# A nanobody against a bacterial DUF1778 protein

Our target was a bacterial protein containing a DUF1778 domain, and the chain we worked with may be just one domain of it. The binding site was mostly helical, with two short stretches of loop, and it mixed hydrophobic side chains with polar and charged ones.

Here is the target sequence: MATTVNFTGAVDRDLLKRAKIIAAKTDTSVNALFNAELRHLVETFEAAEATGNQNYRRLLDFSLGRLAGDEAMRALGIDSEEDLFLLMAQAHLPMPRLPDAVTGDMVEQLKSLAG

And here is the starting nanobody: QVQLVESGGGLVQPGGSLRLSCAASGFTISDAIMGWYRQAPGKQRELVARFLLGGGIEYADSVKGRFTISGDNAKNTVYLQMNSLKPEDTAVYYCNALSFLSVDETNKASYWGQGTQVTVSS

Modelled complex:
């Protein structure tokens, strides 16, 4: 049987508000959404490490803003920003936070790929 | 080792049909974003058809209604059915697999086949 524990953390206020709205719309809880995302991250990272696969770690570094997009593309062996977006979506990783002007242009390009 | 092998290309008259196959080995096609691209002489490689995450399919506007992408997981093969072929469809057609899950020693996320030539001429 799984054992759960409580933990306390700080979260972005607006992010938590939006997560509560999502939980309500999907008839679930913020706690359930959080645990599902944490499980995905942990299991995906461990599976990638077990195979020696560096691609997930590269995508994670990009997601966290530790690796620039062009650096990530070179490391992954891709030459298309569309491919980078698709890999991020496949890995269930969010795009990194960027200045609004840059983010706006990138978001419009990525929306056209997500269909 | 990841490998993609295209087949089914050839010479066909305008209005004809061809069915391309892309046999994959070294990974399971359901673990990758599979797609077809083409490159005509002197032009950049362009998307023809691609599976989207969530089960949708993206087609280039120039092939919508004429081409159909499909897959057979049991055979680990992706297909491109090309109908109502036009001279402007003449190109080398490439299969592509995109996945962060690939496990070969290059540890790359994008893999290409050798290509198969399609020629549509009257």
């Amino acid at each position: 049987m799984a054992t759960t524990v409580n933990f306390t953390g700080a979260v972005d206020r607006d992010l938590l508000k939006r997560a509560k709205i999502i939980a309500a719309k999907t008839d679930t809880s913020v706690n359930a959404l959080f645990n599902a995302e944490l499980r995905h991250l942990v299991e995906t990272f461990e599976a990638a490490e077990a195979t020696g696969n560096q691609n997930y770690r590269r995508l994670l570094d990009f997601s966290l803003g530790r690796l620039a997009g062009d650096e990530a593309m070179r490391a992954l062996g891709i030459d298309s920003e569309e491919d980078l977006f698709l890999l991020m979506a496949q890995a269930h990783l969010p795009m990194p936070r960027l200045p609004d002007a840059v983010t706006g242009d990138m978001v419009e390009q990525l929306k056209s790929l997500a269909g | 080792q990841v490998q993609l092998v295209e087949s089914g290309g050839g010479l066909v008259q305008p209005g004809g049909s061809l069915r391309l196959s892309c046999a994959a080995s070294g990974f399971t096609i359901s673990d990758a974003i599979m797609g077809w691209y083409r490159q005509a002489p002197g032009k950049q490689r362009e998307l023809v058809a691609r599976f989207l995450l969530g089960g949708g399919i993206e087609y280039a506007d120039s092939v919508k209604g004429r081409f159909t992408i499909s897959g057979d997981n049991a055979k680990n093969t992706v297909y491109l059915q090309m109908n109502s072929l036009k001279p402007e469809d003449t190109a080398v057609y490439y299969c592509n697999a995109l996945s962060f899950l690939s496990v070969d020693e290059t540890n790359k996320a994008s893999y290409w086949g050798q290509g198969t030539q399609v020629t549509v001429s009257s």

Residues are numbered sequentially along each chain, not by an antibody scheme. Every structure and every verdict on binding that follows came from computation, not from experiment.

At the start, the nanobody's CDR3 reached across the site, from the target's Thr44 and Asn53 to its Leu76 and Gln90, while CDR1 and CDR2 met the helix carrying the target's Asp83, Leu86 and Gln90. A script chose the substitutions, and each variant was compared with the best design up to that point, which I'll call the parent.

## The middle of CDR3 and a position in CDR2

Let's begin with L101Y. The binder's Leu101 only grazed the target's Asn53. The predicted effect on binding, judged against the parent, was neutral. The tyrosine brushed Thr44 and Asn53, apparently too lightly to matter. Nearby, the binder's Ser99 lost its hydrogen bond to Gln90, and the Phe100 backbone traded target Asn53 for Asn55. The parent stayed.

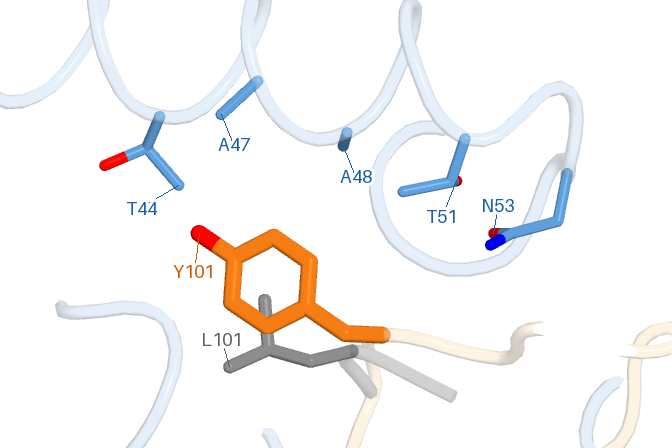
L101Y near the target's Thr44, Thr51 and Asn53, with the old side chain gray, the new one orange and target residues blue. Here and below, any dashes link polar atoms that lie close in one sampled model; the description keeps to bonds found in a majority of the models.

Next door came F100W. The binder's Phe100 lay against the target's Thr44, Tyr56, Leu59, Gln90 and Ala91, and its backbone hydrogen-bonded to Asn53 and Gln90. This variant was predicted to bind more strongly than the parent. Tryptophan kept exactly the same partners, so the contacts alone don't explain the gain, but its larger ring plausibly filled this partly hydrophobic pocket better. F100W became the parent.

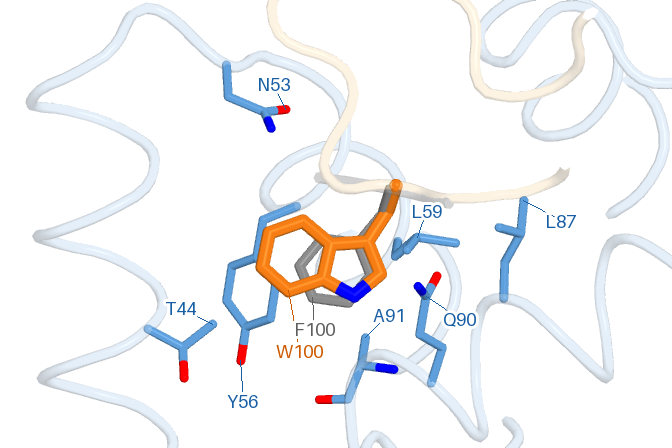
F100W among the target's Thr44, Tyr56, Leu59, Gln90 and Ala91.

In CDR2, G56R replaced a binder glycine that had no lasting contact with the target. The modelled grip neither tightened nor loosened. The arginine reached Gly115, the last residue of the target chain, but a touch on a chain end probably offers little. It was not kept.

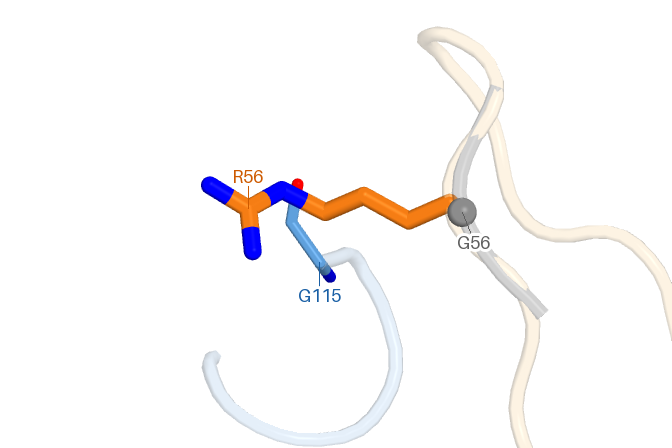
G56R with the target's Gly115.

## The Leu86 helix and the base of CDR3

Now consider L98D. The binder's Leu98 rested on the target's Asp83, Leu86 and Leu87. The predicted effect was a large reduction in binding, and the variant could not be placed on the target with confidence. Presumably a carboxylate was costly to bury against leucines, especially beside the negative Asp83.

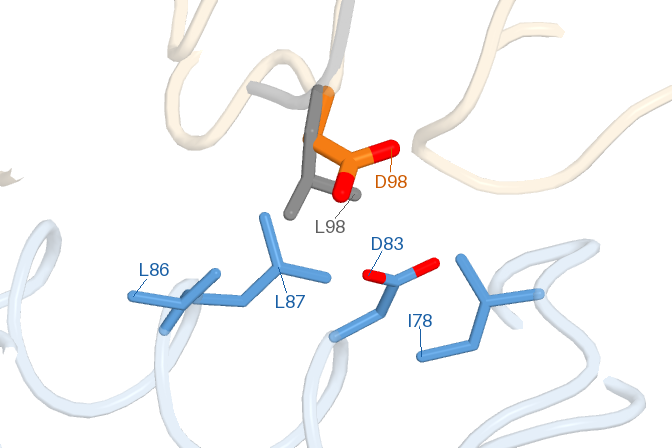
L98D laid onto the earlier design's pose, with the target's Ile78, Asp83, Leu86 and Leu87.

In CDR1, I33L changed the binder residue that leaned on the target's Leu86. The variant was expected to bind less strongly than the parent. Leucine still met Leu86, so no lost contact accounts for this. The two side chains are isomers, and isoleucine's branch close to the backbone may simply have fitted better.

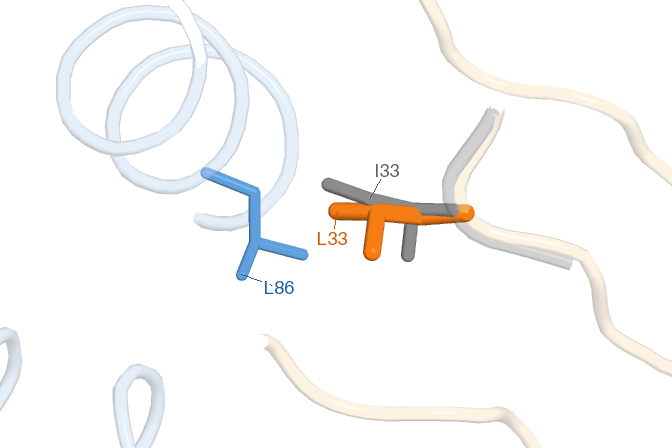
I33L beside the target's Leu86.

Then came N107V. In the parent, the binder's Asn107 lay against the target's Gln54 and hydrogen-bonded to that residue's backbone, while its own backbone bonded to the target's Arg58. The predicted grip loosened sharply. Valine only skimmed the target's Asn55, Arg58, Ala75 and Leu76, and the salt bridge from binder Arg50 to target Asp83 disappeared. Without an amide side chain, this part of the loop seems to have lost its anchor.

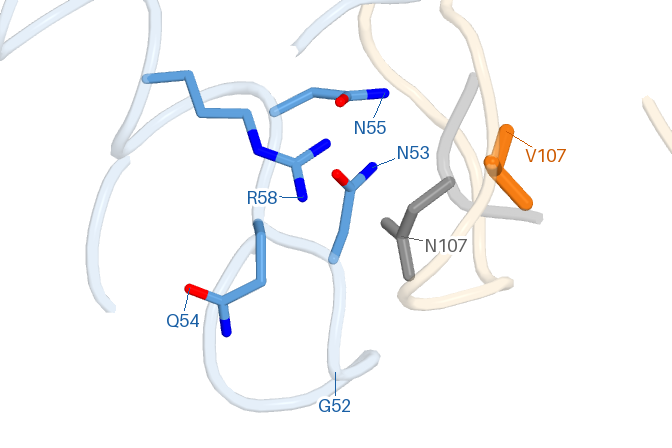
N107V with the target's Asn53, Gln54, Asn55 and Arg58.

L98E returned to the binder leucine seated on the target's Asp83, Leu86 and Leu87. The computed effect was a severe drop in binding, with no dependable pose. Glutamate is longer than aspartate, but it would bring the same charge to the same hydrophobic patch.

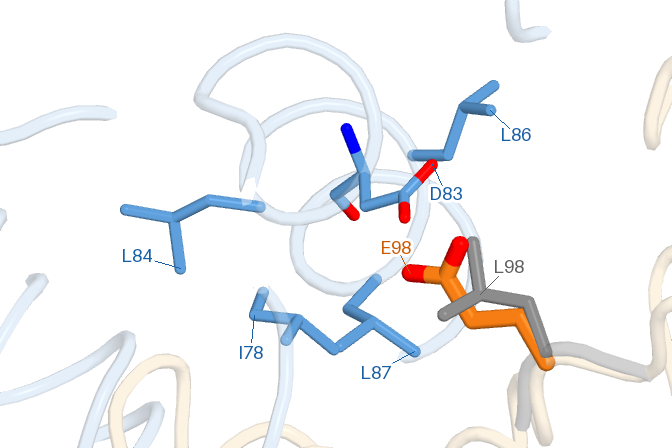
L98E laid onto the earlier design's pose, with the target's Ile78, Asp83, Leu86 and Leu87.

## The loops around Gln90 and Leu76

With W100M, we revisited the binder tryptophan that spanned the target's Thr44, Tyr56, Leu59, Gln90 and Ala91. This variant was predicted to bind far less strongly than the parent. Methionine kept the backbone hydrogen bonds and still touched Gln90 and Ala91, but it lost Thr44, Tyr56 and Leu59. The binder's Ser99 also let go of Gln90, although Lys108 gained a backbone bond to target Asn55. Being hydrophobic was apparently not enough: the pocket seemed to need a broad ring.

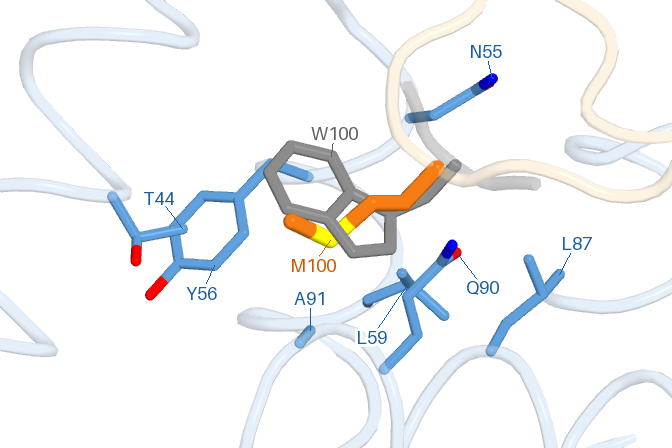
W100M among the target's Thr44, Tyr56, Leu59, Gln90 and Ala91.

A32H altered a CDR1 alanine that just brushed the target's Gln90. The modelled grip was essentially unchanged. Histidine found no stable partner, which suggests that this side chain had little part in the interface. In CDR3, Trp100 and Ser102 settled against the target's Asn53, while Asn107 exchanged its packing on Gln54 and its bond to Arg58 for a backbone bond to Asn55. We kept the parent.

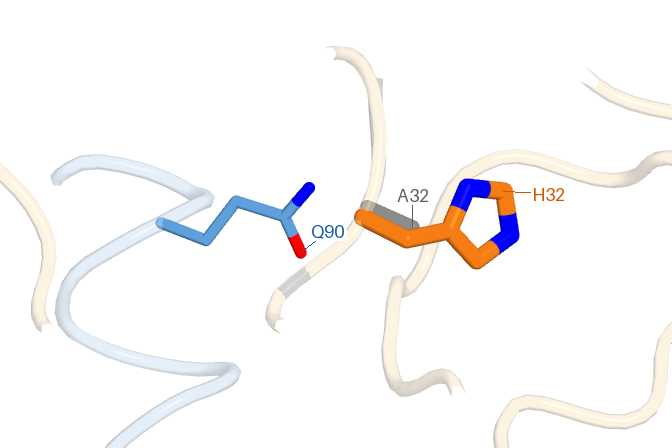
A32H near the target's Gln90.

Next was A109L. The binder's Ala109 nestled against the target's Leu76 and Leu87 and made a backbone-to-backbone hydrogen bond with Leu76. The predicted effect was a reduction in binding. Leucine touched both residues and added Asn55, but the backbone bond was gone. The binder's Arg50 lost its salt bridge to Asp83, and Asn107 again shifted from Gln54 and Arg58 to Asn55. The extra bulk probably pushed the two backbones apart.

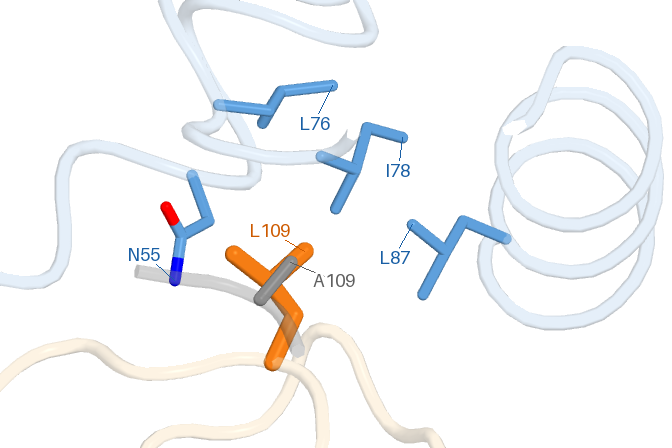
A109L with the target's Asn55, Leu76, Ile78 and Leu87.

## The face toward Leu86, Leu87 and Gln90

I33K put lysine where the binder's isoleucine lay on the target's Leu86. The variant was expected to bind much less strongly than the parent, and no convincing complex emerged. Taken with I33L, this suggests that the position needed a hydrophobic side chain of a particular shape, and that a charge suited it even less than a different branching pattern.

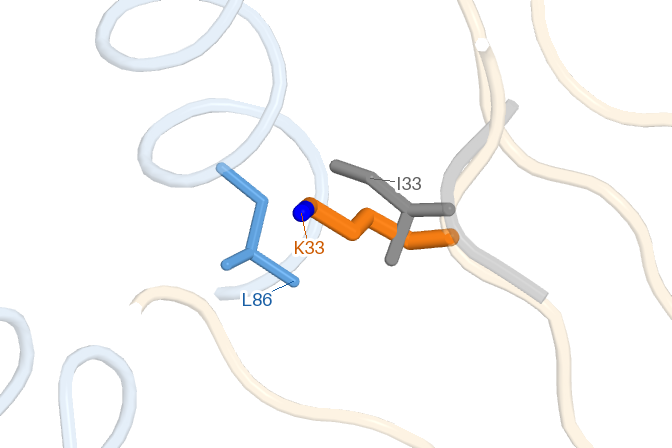
I33K beside the target's Leu86.

L98K brought a positive charge to the binder position that covered the target's Asp83, Leu86 and Leu87. The predicted grip loosened drastically, and the pose became uncertain. You might have expected lysine to pair with Asp83, but charges of both signs had now fared badly here. Losing the leucine's hydrophobic fit was the likely common cause.

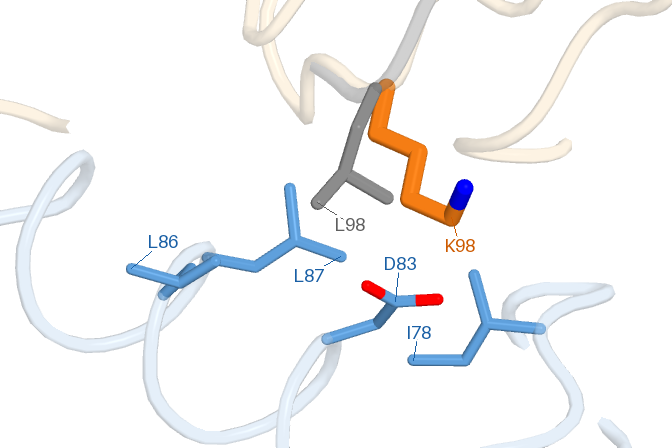
L98K with the target's Ile78, Asp83, Leu86 and Leu87.

One residue along, S99F replaced the binder serine that hydrogen-bonded to the target's Gln90. The computed effect was a large loss of binding, without a reliable pose. Phenylalanine has no hydroxyl to offer, and its ring may have crowded the loop. Crowding could well have mattered more, since L101Y had lost the same bond at no apparent cost.

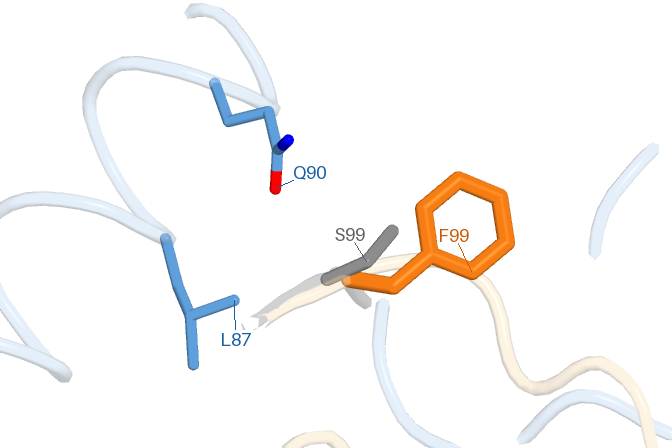
S99F near the target's Leu87 and Gln90.

L98F placed an aromatic ring where the binder's leucine met the target's Asp83, Leu86 and Leu87. This variant was predicted to bind far more weakly than the parent, and it could not be positioned with any certainty. So charge was not the whole story. The space seems to have demanded leucine's size and shape as well as its hydrophobicity.

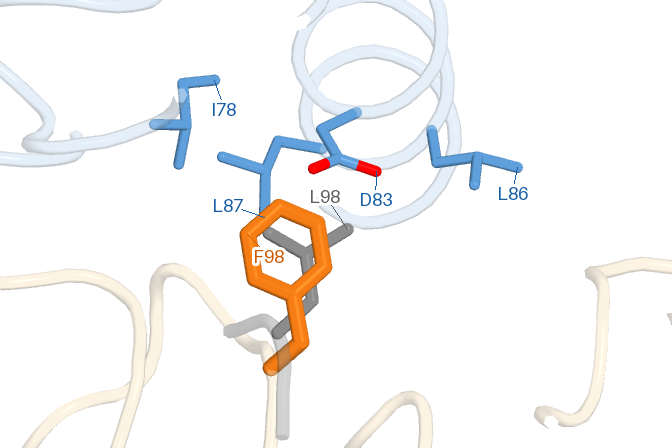
L98F with the target's Ile78, Asp83, Leu86 and Leu87.

## Around Asn53, Gln90 and the target's C-terminus

Now take S102F. In the parent, the binder's Ser102 made only glancing contact with the target's Asn53 and Asn55. The modelled grip tightened. The backbone of Phe102 hydrogen-bonded to Asn53, and the binder's Trp100 now leaned on Asn53 too. The new ring had no clear packing partner on the target, so it may have acted indirectly, by steadying the loop. S102F joined F100W in the new parent.

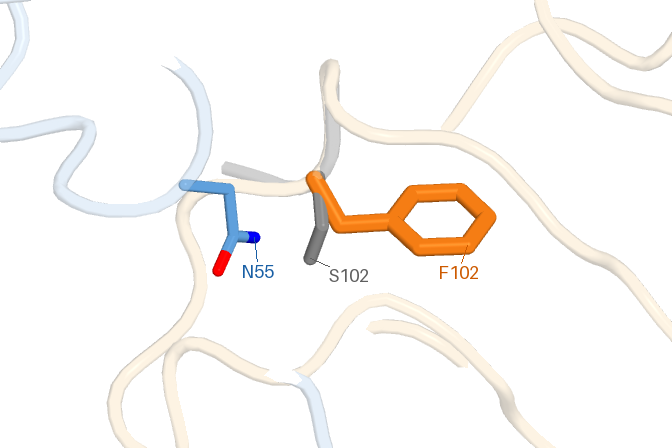
S102F near the target's Asn55.

In CDR1, D31E lengthened a binder residue whose backbone hydrogen-bonded to the target's Gln90. The predicted effect on binding was neutral. Glutamate kept that bond, as you would expect for a contact made by the main chain, and the parent was retained.

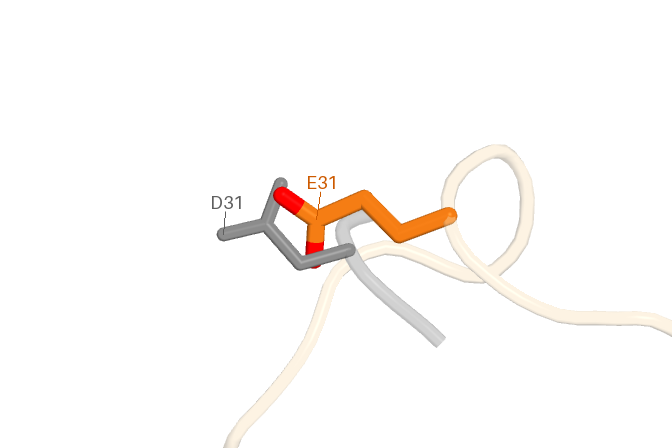
D31E, with no target residue close enough to be drawn.

G56R then came up on the new parent, where the binder's Gly56 still had no consistent target partner. The variant was expected to bind about as strongly as the parent. The arginine again lay against the target's Gly115, a contact that seemed to add little in either background, and it was not adopted.

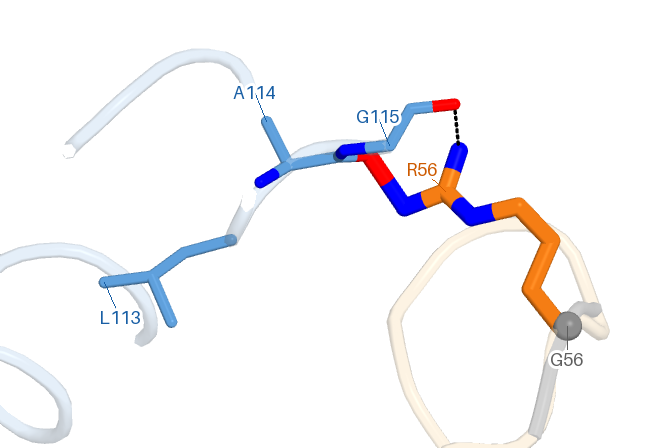
G56R with the old binder laid onto the new pose, beside the target's Leu113, Ala114 and Gly115.

D31Q removed the charge from the binder aspartate whose backbone bonded to the target's Gln90. The computed grip neither tightened nor loosened. The backbone bond persisted, so neither the length nor the charge of this side chain appeared to matter much. The parent stood.

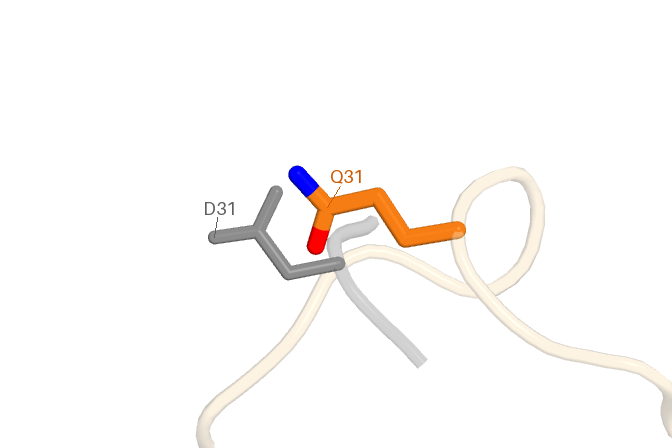
D31Q, with no target residue near enough to be shown.

## The whole interface

The best design overall carried F100W/S102F. It was predicted to bind far more strongly than the starting nanobody, although confidence in its modelled interface was only moderate.

Here is its sequence: QVQLVESGGGLVQPGGSLRLSCAASGFTISDAIMGWYRQAPGKQRELVARFLLGGGIEYADSVKGRFTISGDNAKNTVYLQMNSLKPEDTAVYYCNALSWLFVDETNKASYWGQGTQVTVSS

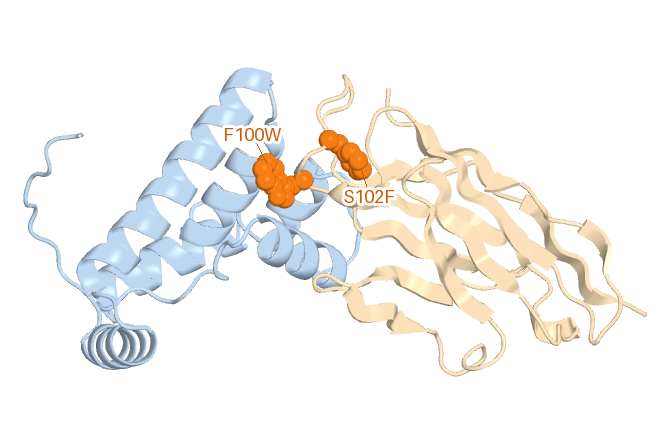
The whole final complex, with the target pale blue, the binder pale orange and the side chains that differ from the start as orange spheres.

So what did this target want? The predictions favored a large aromatic at binder position 100, with tryptophan ahead of phenylalanine and methionine far behind, in the pocket formed by the target's Thr44, Tyr56, Leu59, Gln90 and Ala91. They also favored phenylalanine over serine at binder position 102, where the CDR3 backbone ran along the target's Asn53.

Against the target's Leu86 and Leu87, they favored a precise aliphatic fit, from the binder's Ile33 and Leu98. Elsewhere in CDR3, they preferred a small Ser99 beside the target's Gln90, a polar Asn107 to bond with Gln54, and a small Ala109 that let the backbone pair with Leu76. The binder's Arg50 ended with salt bridges to the target's Glu82 and Asp83, while the binder's Glu58 sat near the like-charged Glu82, but neither position was varied.

Binder positions 31, 32, 56 and 101 tolerated the substitutions tried without a predicted gain. What the predictions argued against was charge at binder positions 33 and 98, even a change of branching at 33, extra bulk at 98, 99 or 109, and giving up the ring at 100 or the amide at 107.